Nanobody variants against a bacterial cytochrome c domain-containing protein

The surface this nanobody covers on its target, a bacterial cytochrome c domain-containing protein, is made mostly of loops, with a short stretch of helix. It mixes aromatic and aliphatic side chains with serines and charged groups.

Target sequence: MKFTDVIDILDRSVGGPDADVSSHGPFWRGVTRDRFVAMKVGGRKLVTLGDGAESNLVKSLRGVAPFGSDLEPAPDGASIMRMPAYLDPISDEDIDRVVAWIDAGCPE

Starting nanobody: QLQLVESGGGLVQAGGSMRLSCAASGTISNVYFGWHRQAPGKQRELVAKINGDKASVDDSVKGRFTISRDNTKNTVYLQMNSLKVEDTAVYYCAAPSGSTFAILYWGQGTQVTVSS

Predicted starting complex, target first:
């Protein structure tokens, strides 16, 4: 699992690498692996190195608080939408691949 | 700040049709909208969503409800045909904020009442 595979997962989730992502922005496009791992999105660290399940990237994809405000029922403490907003959720299999990538130290 | 204002609700007889409108202000590039409804004593449910040109509706309203938007305006529509008494609810327009890790903005709601 490489950084480009994570980018491919995120691009597929919104309908392709050229799809308009106005609601949550394509924060993953045009960035290096180092910048992606170090970035904050909406004031929150995106990646917690070595702990994919606790990373906000993964929480947003799963709809775990503070994410999932759009779920029915919403989790307690959810104030932010699940990613991708108003699109079909990413498969659990692909989310598990993102978790494994983070747990492995976010390899290039 | 995104603001959403619903209109078009009211009383309609079963089998009838109604079109709801949602006017958005603030963020003109927002491509994601949803229609939710809440019947008395029930949890709010998503009934239709649109992302750019891709639209979908909940199975319970498939073939009867259509979501659309005017790409030249910040306006989203819900066309409701073959209305049933169980469609009676407050209908809310919703849209994510234009920022990353989006907050969902809600309209005030418009009442739809379907009489037999």

All structures and outcomes here are computed, and none has been checked by experiment. Residues are numbered sequentially along each chain, without an antibody numbering scheme.

At the start, the binder's CDR3 loop lies against target residues including Val41, Phe67 and Met81. CDR1 and CDR2 meet the target around Tyr86, while the framework reaches target Glu72. Every mutation is in the binder, and each design is compared with its parent, the best design so far.

1. Is the p.Gly34Asp/p.Ser97Asp design predicted to be a stronger binder than the parent? Gly34 in CDR1 grazes target Tyr86, and Ser97 in CDR3 has no lasting target contact. Prediction: No, weaker. The design finds no reliable placement, and the parent stays. Burying a carboxylate near target Tyr86 may be costly, but the effects of the two mutations cannot be separated.

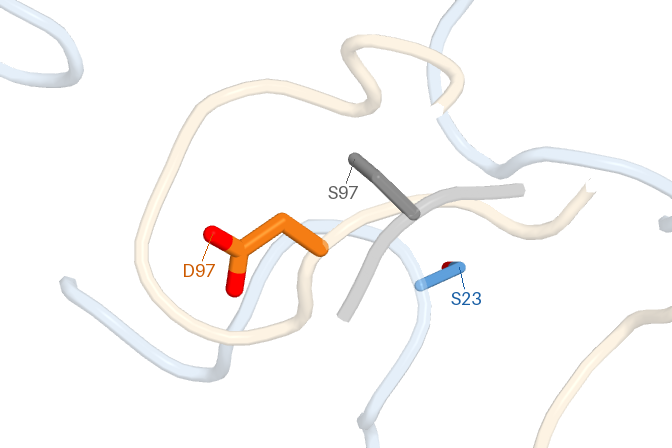
The p.Ser97Asp site with target Ser23, showing the old side chain in gray, the new one in orange and the target in blue. Throughout, dashed lines are the polar contacts of just the one model drawn; only those that persist from model to model count as bonds in the text.

2. Is predicted binding up, down or flat after p.Ile103Pro? Ile103 in CDR3 only brushes target Ser79. Prediction: Up. This design becomes the parent. Pro103 makes the same faint contact, while binder Arg44 gains a hydrogen bond to the backbone of target Ser69. Binder Phe101 loses target Asn56, and binder Ala102 loses its backbone hydrogen bond with target Met81. These contacts hardly explain the gain; proline may stiffen CDR3 in a useful shape.

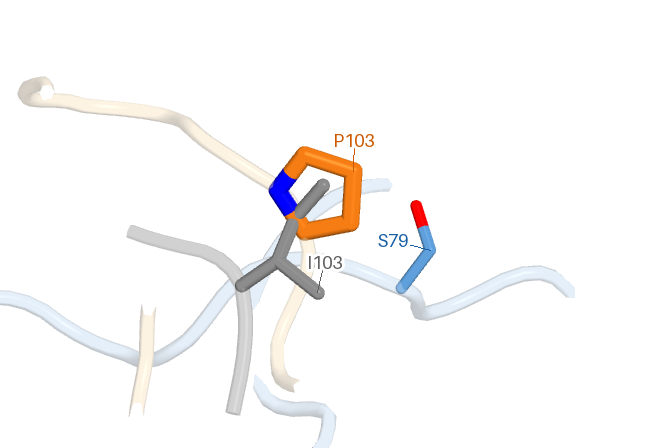
The p.Ile103Pro mutation beside target Ser79.

3. What is the call on p.Phe101Val: keep, cut or indifferent? Phe101 in CDR3 rests against target Val41, Leu46, Ser60 and Phe67. Prediction: Cut; binding worsens greatly. No dependable complex emerges. Valine is hydrophobic too, but probably too short to fill this largely nonpolar pocket.

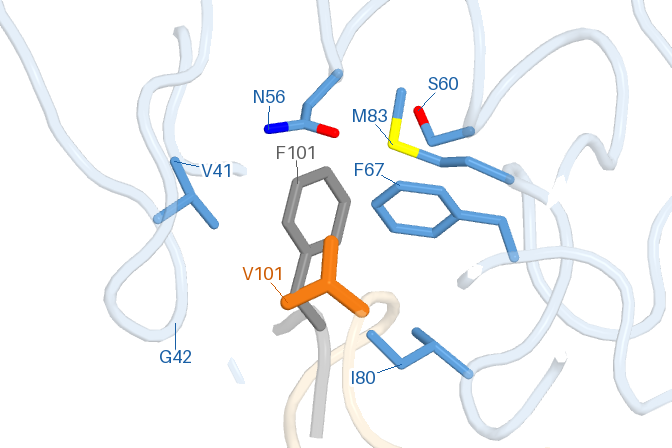
The p.Phe101Val design laid onto the parent's pose, with target residues including Val41, Ser60, Phe67 and Met83.

4. Is the nanobody predicted to bind better or worse after p.Tyr32Leu/p.Asn51Tyr? Tyr32 in CDR1 lies against target Ala85 and Tyr86. Asn51 in CDR2 touches target Leu87 and hydrogen-bonds to the backbone of target Ala85. Prediction: Much worse, apparently. The binder's position becomes uncertain, and the pair is set aside. Both mutations alter contacts with one target loop, which may be more than this parent can absorb.

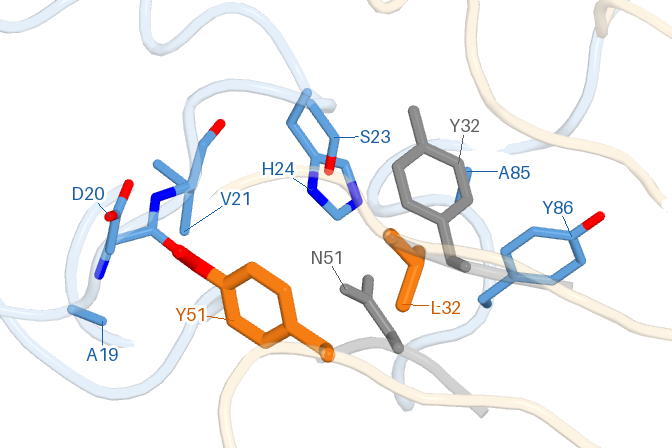
The p.Tyr32Leu/p.Asn51Tyr pair with target residues including Asp20, Ser23, Ala85 and Tyr86.

5. Is p.Gly52Lys expected to make a stronger binder than the parent? Gly52 in CDR2 has no consistent partner on the target. Prediction: No, weaker. Lys52 finds no partner either, and the binder shifts. Its Tyr32 trades target Ala85 for Val21 and Leu87, and its Lys54 gains a salt bridge to target Asp88, but the framework loses hydrogen bonds to target Ser69 and Glu72. Glycine, which is retained, may permit a loop shape that lysine disfavors.

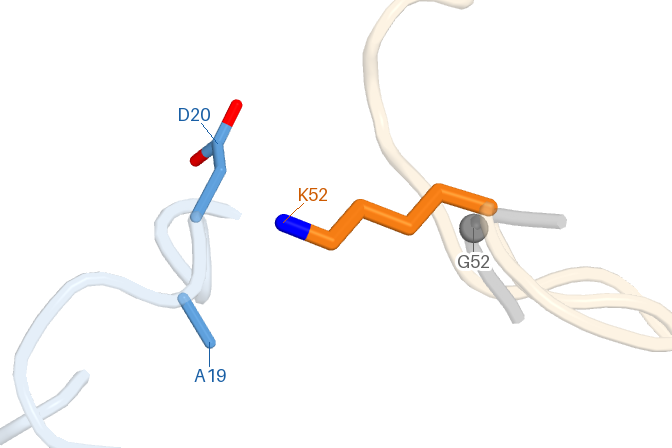
The p.Gly52Lys site with target Ala19 and Asp20, the old binder laid onto the new pose.

6. Up, down or flat: where does computed binding go with p.Tyr32Phe/p.Gly34Leu? In CDR1, Tyr32 contacts target Ala85 and Tyr86, and Gly34 just reaches that same Tyr86. Prediction: Far down. No convincing arrangement is found, and both mutations are dropped. Leucine may crowd a space that suits glycine, although the lost tyrosine hydroxyl could also matter.

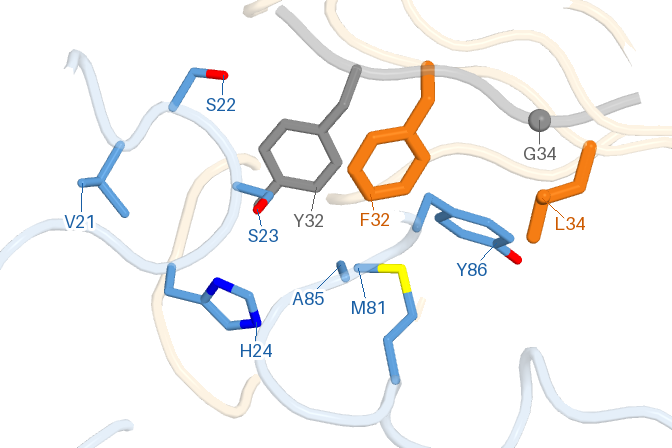
The p.Tyr32Phe/p.Gly34Leu pair with target residues including Ser22, Met81, Ala85 and Tyr86.

7. Keep, cut or indifferent for p.Lys49Met? Lys49 in CDR2 lies along target Tyr86 and forms a salt bridge with target Asp88. Prediction: Cut; binding worsens sharply. The design has no clear docking position. Methionine offers a similarly long, flexible chain without the charge, which suggests that lysine's amino group matters here.

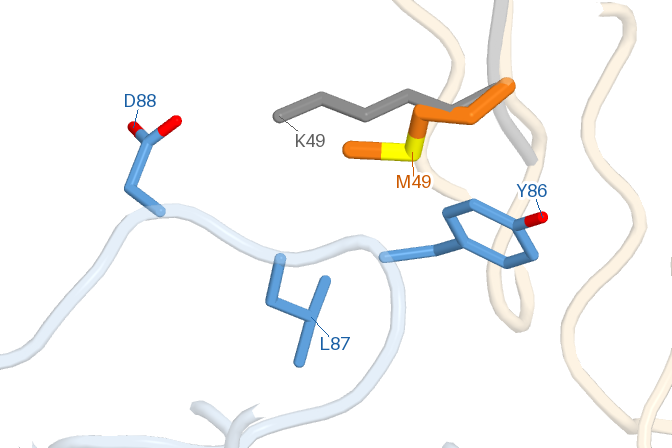
The p.Lys49Met design laid onto the parent's pose, with target Tyr86, Leu87 and Asp88.

8. Would modelled binding be better or worse after p.Asn51Tyr/p.Phe101Trp? Asn51 meets target Leu87 and the Ala85 backbone, while Phe101 sits among target Val41, Leu46, Ser60 and Phe67. Prediction: Better. Both mutations pass into the new parent. Trp101 keeps the phenylalanine's partners and adds target His24, Phe27, Arg44, Asn56, Ile80 and Met83, while Tyr51 turns to target Asp20 and Ser22. Binder His36 now leans on target Tyr86, and binder Lys49 hydrogen-bonds to that residue's backbone. Binder Tyr32 and Thr100 lose target Ala85 and Phe27, respectively. The larger indole plausibly fills the pocket more fully, though this comparison alone cannot divide the credit.

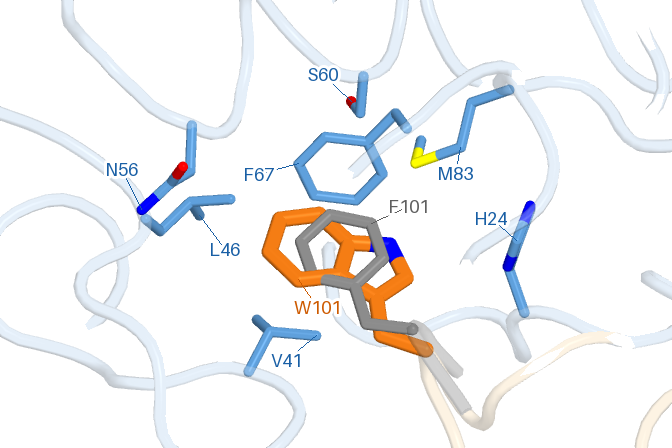
The p.Phe101Trp mutation among target His24, Val41, Leu46, Asn56, Ser60, Phe67 and Met83.

9. Is the p.Lys49Tyr design predicted to be a stronger binder than the parent? Lys49 presses against target Tyr86 and hydrogen-bonds to its backbone. Prediction: No, far weaker. The complex is poorly defined, and lysine stays. A rigid ring probably cannot follow lysine's path to the backbone carbonyl.

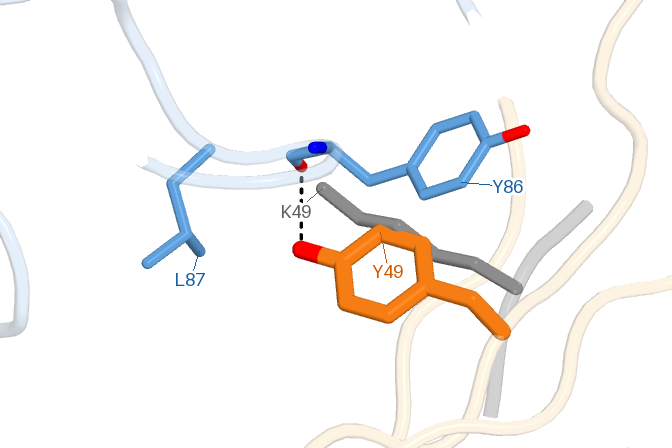
The p.Lys49Tyr mutation beside target Tyr86 and Leu87.

10. Is computed binding up, down or flat after p.Pro96Tyr? Pro96 in CDR3 sits against target Met81. Prediction: Down, by a wide margin. Tyr96 instead touches target Ser23 and hydrogen-bonds to its backbone, while binder His36 loses its packing against target Tyr86 and binder Tyr51 loses target Asp20. The bulky ring may disturb its neighbors, or CDR3 may need proline's constraint. Proline stays: a new hydrogen bond does not guarantee a better interface.

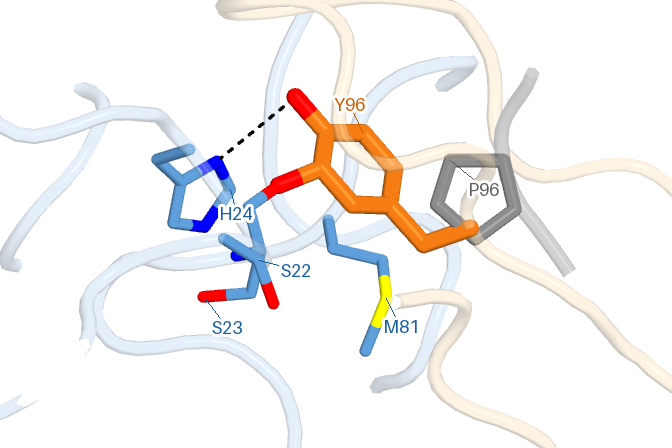
The p.Pro96Tyr mutation with target Ser22, Ser23, His24 and Met81.

11. What is the call on p.Trp101Phe: keep, cut or indifferent? Trp101 spans the target pocket, touching Phe27, Val41, Phe67, Ile80 and Met83 among others. Prediction: Cut; binding worsens greatly. No trustworthy placement remains. This reversal leaves Tyr51 in place, so it shows that p.Asn51Tyr alone does not deliver the gain of design 8. Tryptophan's extra surface appears necessary in this parent.

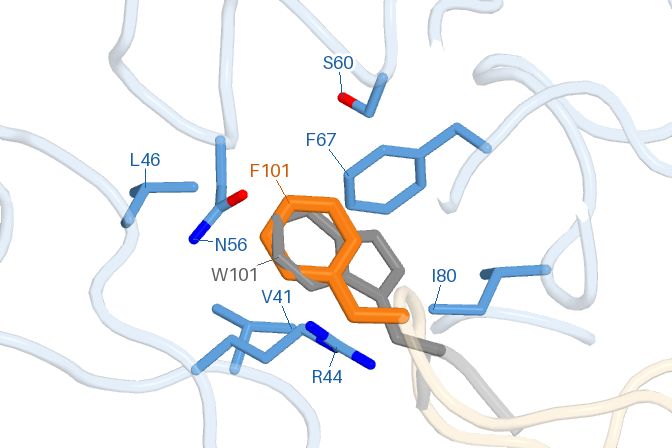
The p.Trp101Phe mutation with target residues including Val41, Leu46, Phe67 and Ile80.

12. Is the nanobody expected to bind better or worse after p.Lys49Glu? Lys49 contacts target Tyr86 and donates a hydrogen bond to its backbone. Prediction: Much worse, it seems. The design fails to settle on the target and is dropped. Glutamate cannot donate that bond and may be repelled by target Asp88. Together with methionine and tyrosine, it points to a need for a flexible, positively charged donor.

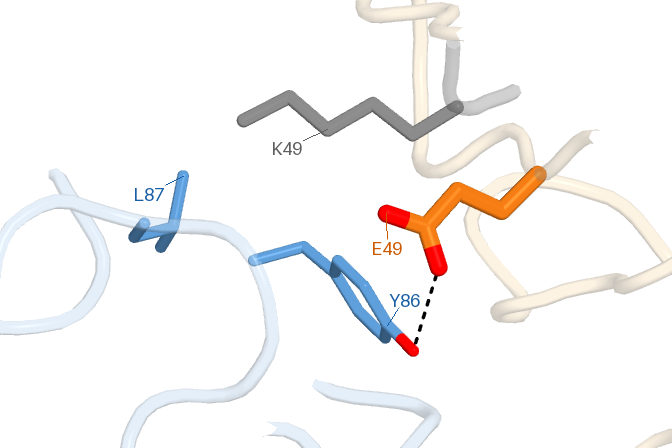
The p.Lys49Glu mutation beside target Tyr86 and Leu87.

13. Is p.Tyr51Phe predicted to give a stronger binder than the parent? Tyr51 in CDR2 rests on target Asp20 and Ser22. Prediction: No, far weaker. The binding geometry becomes uncertain, and tyrosine stays. Only a hydroxyl is removed, and it probably suits these polar neighbors, although no specific hydrogen bond is seen that would explain so large a loss.

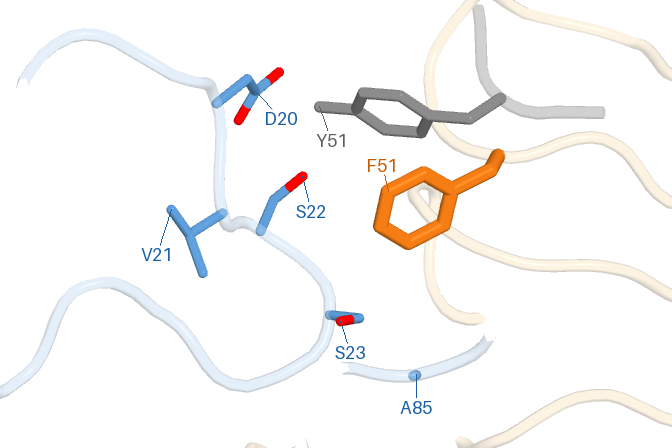
The p.Tyr51Phe mutation with target Asp20, Val21, Ser22, Ser23 and Ala85.

14. Up, down or flat: how does modelled binding respond to p.Tyr32Ile/p.Trp101Phe? Tyr32 touches target Ser22, Tyr86 and Leu87, and its backbone hydrogen-bonds to target Ser23. Trp101 occupies the pocket around target Phe67. Prediction: Steeply down. No reliable complex forms, and the parent is unchanged. Since p.Trp101Phe alone is enough for a large loss in design 11, this says little about isoleucine at position 32.

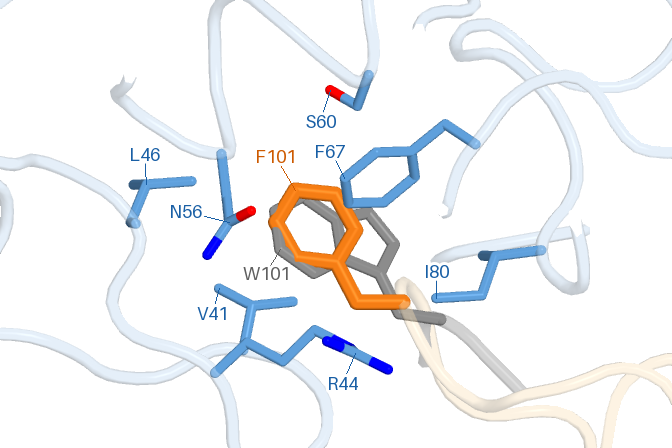
The p.Trp101Phe site with target residues including Val41, Asn56, Ser60 and Phe67.

15. Keep, cut or indifferent for p.Tyr32Leu? Tyr32 bridges two target loops, meeting Ser22 and Ser23 on one and Tyr86 and Leu87 on the other. Prediction: Keep; binding improves. In this new parent, Leu32 nestles against target Ser22, Ser23, Met81 and Tyr86. Binder Gln43 and Arg44 gain contact with target Glu72, the arginine forming a salt bridge. Binder Leu46 loses its backbone hydrogen bond to that glutamate, and binder Tyr51 loses target Asp20. Leucine may fit more snugly between the loops. The sequence differs from design 4 only by Trp101, so the same pair at positions 32 and 51 fares very differently depending on what fills the pocket.

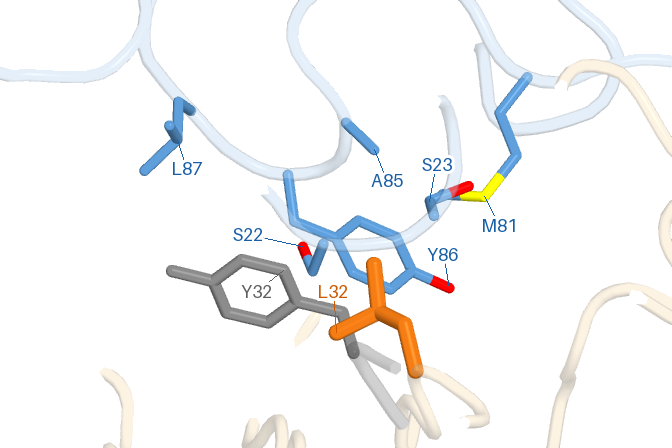
The p.Tyr32Leu mutation with target Ser22, Ser23, Met81, Ala85, Tyr86 and Leu87.

16. Would predicted binding be better or worse after p.Phe33Met? Phe33 in CDR1 makes only glancing contact with target Tyr86. Prediction: Much worse, apparently. The design has no well-defined placement, and phenylalanine stays. So faint a contact does not explain the loss; the ring may support CDR1 from within the nanobody.

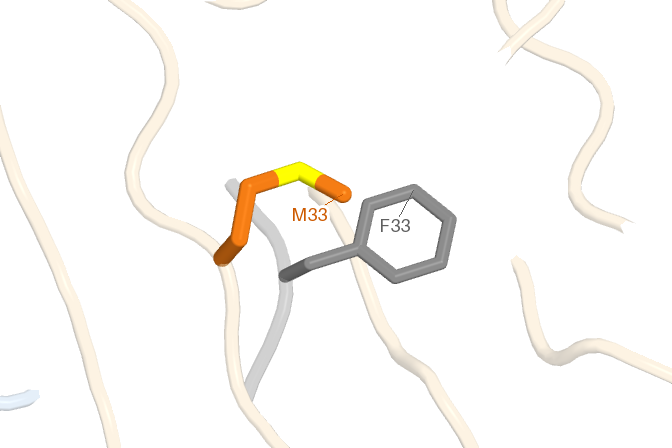
The p.Phe33Met mutation, with no target residue near enough to be drawn.

17. Is the p.Trp101Thr design expected to be a stronger binder than the parent? Trp101 lies among target residues including Phe27, Val41, Leu46, Phe67, Ile80 and Met83. Prediction: No, far weaker. No credible docking results, and tryptophan stays. Small, polar threonine would probably leave much of the pocket empty, in line with the losses seen for smaller side chains earlier.

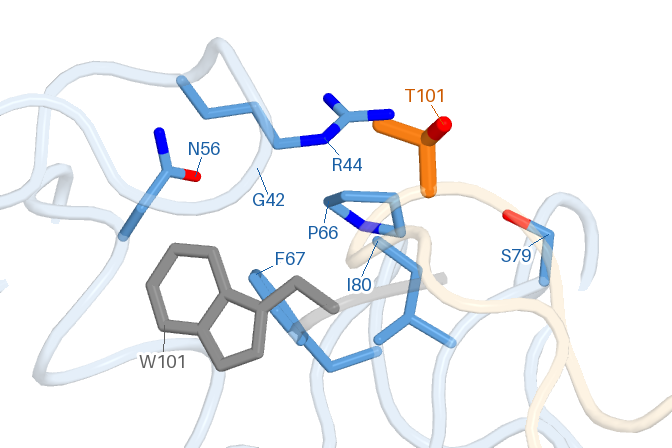
The p.Trp101Thr design laid onto the parent's pose, with target residues including Arg44, Asn56, Phe67 and Ile80.

18. Is computed binding up, down or flat after p.Leu32Ile? Leu32 in CDR1 touches target Ser22, Ser23, Met81 and Tyr86. Prediction: Flat. Of these partners, Ile32 keeps only target Tyr86, which suggests that nonpolar contact with this residue matters more than the rest. With no clear gain, leucine stays.

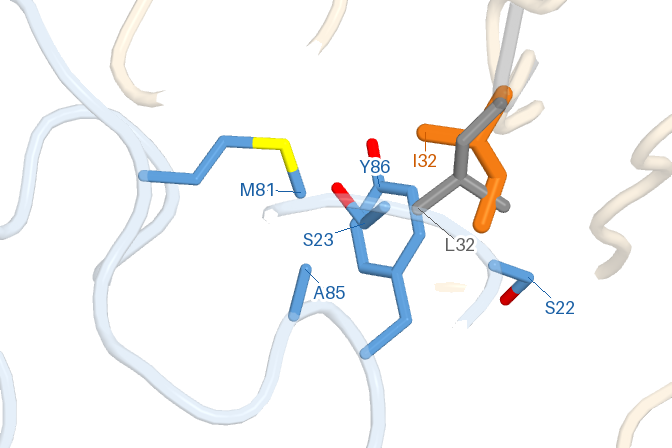
The p.Leu32Ile mutation with target Ser22, Ser23, Met81, Ala85 and Tyr86.

The best of the series is design 15, which carries p.Tyr32Leu/p.Asn51Tyr/p.Phe101Trp/p.Ile103Pro. It is predicted to bind far better than the start, and its interface is modelled with confidence.

Final nanobody: QLQLVESGGGLVQAGGSMRLSCAASGTISNVLFGWHRQAPGKQRELVAKIYGDKASVDDSVKGRFTISRDNTKNTVYLQMNSLKVEDTAVYYCAAPSGSTWAPLYWGQGTQVTVSS

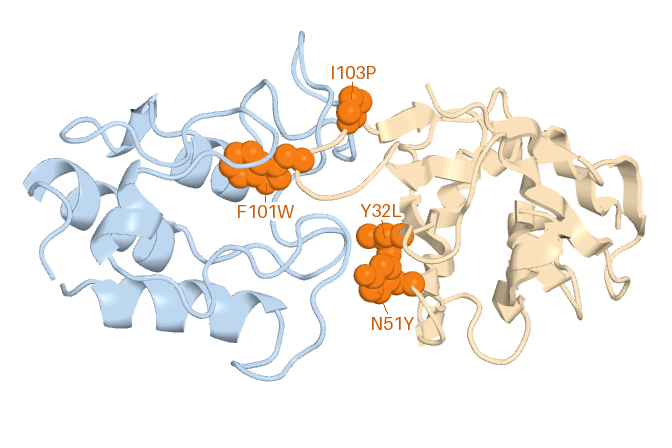
The whole final complex, with the target in pale blue, the binder in pale orange and side chains that differ from the start as orange spheres.

Against this target, the predictions favor a large aromatic side chain at binder position 101, where tryptophan fills the pocket lined by target Phe27, Val41, Leu46, Phe67, Ile80 and Met83. A second anchor is target Tyr86, surrounded by binder Leu32, His36, Leu46 and Lys49. There they favor lysine at 49 and, with Trp101 present, leucine or isoleucine at 32. They also favor tyrosine over phenylalanine at 51, beside target Ser22, and proline at 103. Salt bridges from binder Arg44 to target Glu72 and from binder Lys54 to target Asp20 complete the modelled interface, though neither is tested directly.

The predictions argue against shrinking binder residue 101, removing or reversing the charge at 49, and dropping the hydroxyl at 51. They also favor leaving binder Phe33, Gly52 and Pro96 alone, probably for reasons of loop shape. Larger side chains in place of binder Gly34 look best avoided too, although that evidence comes only from paired mutations.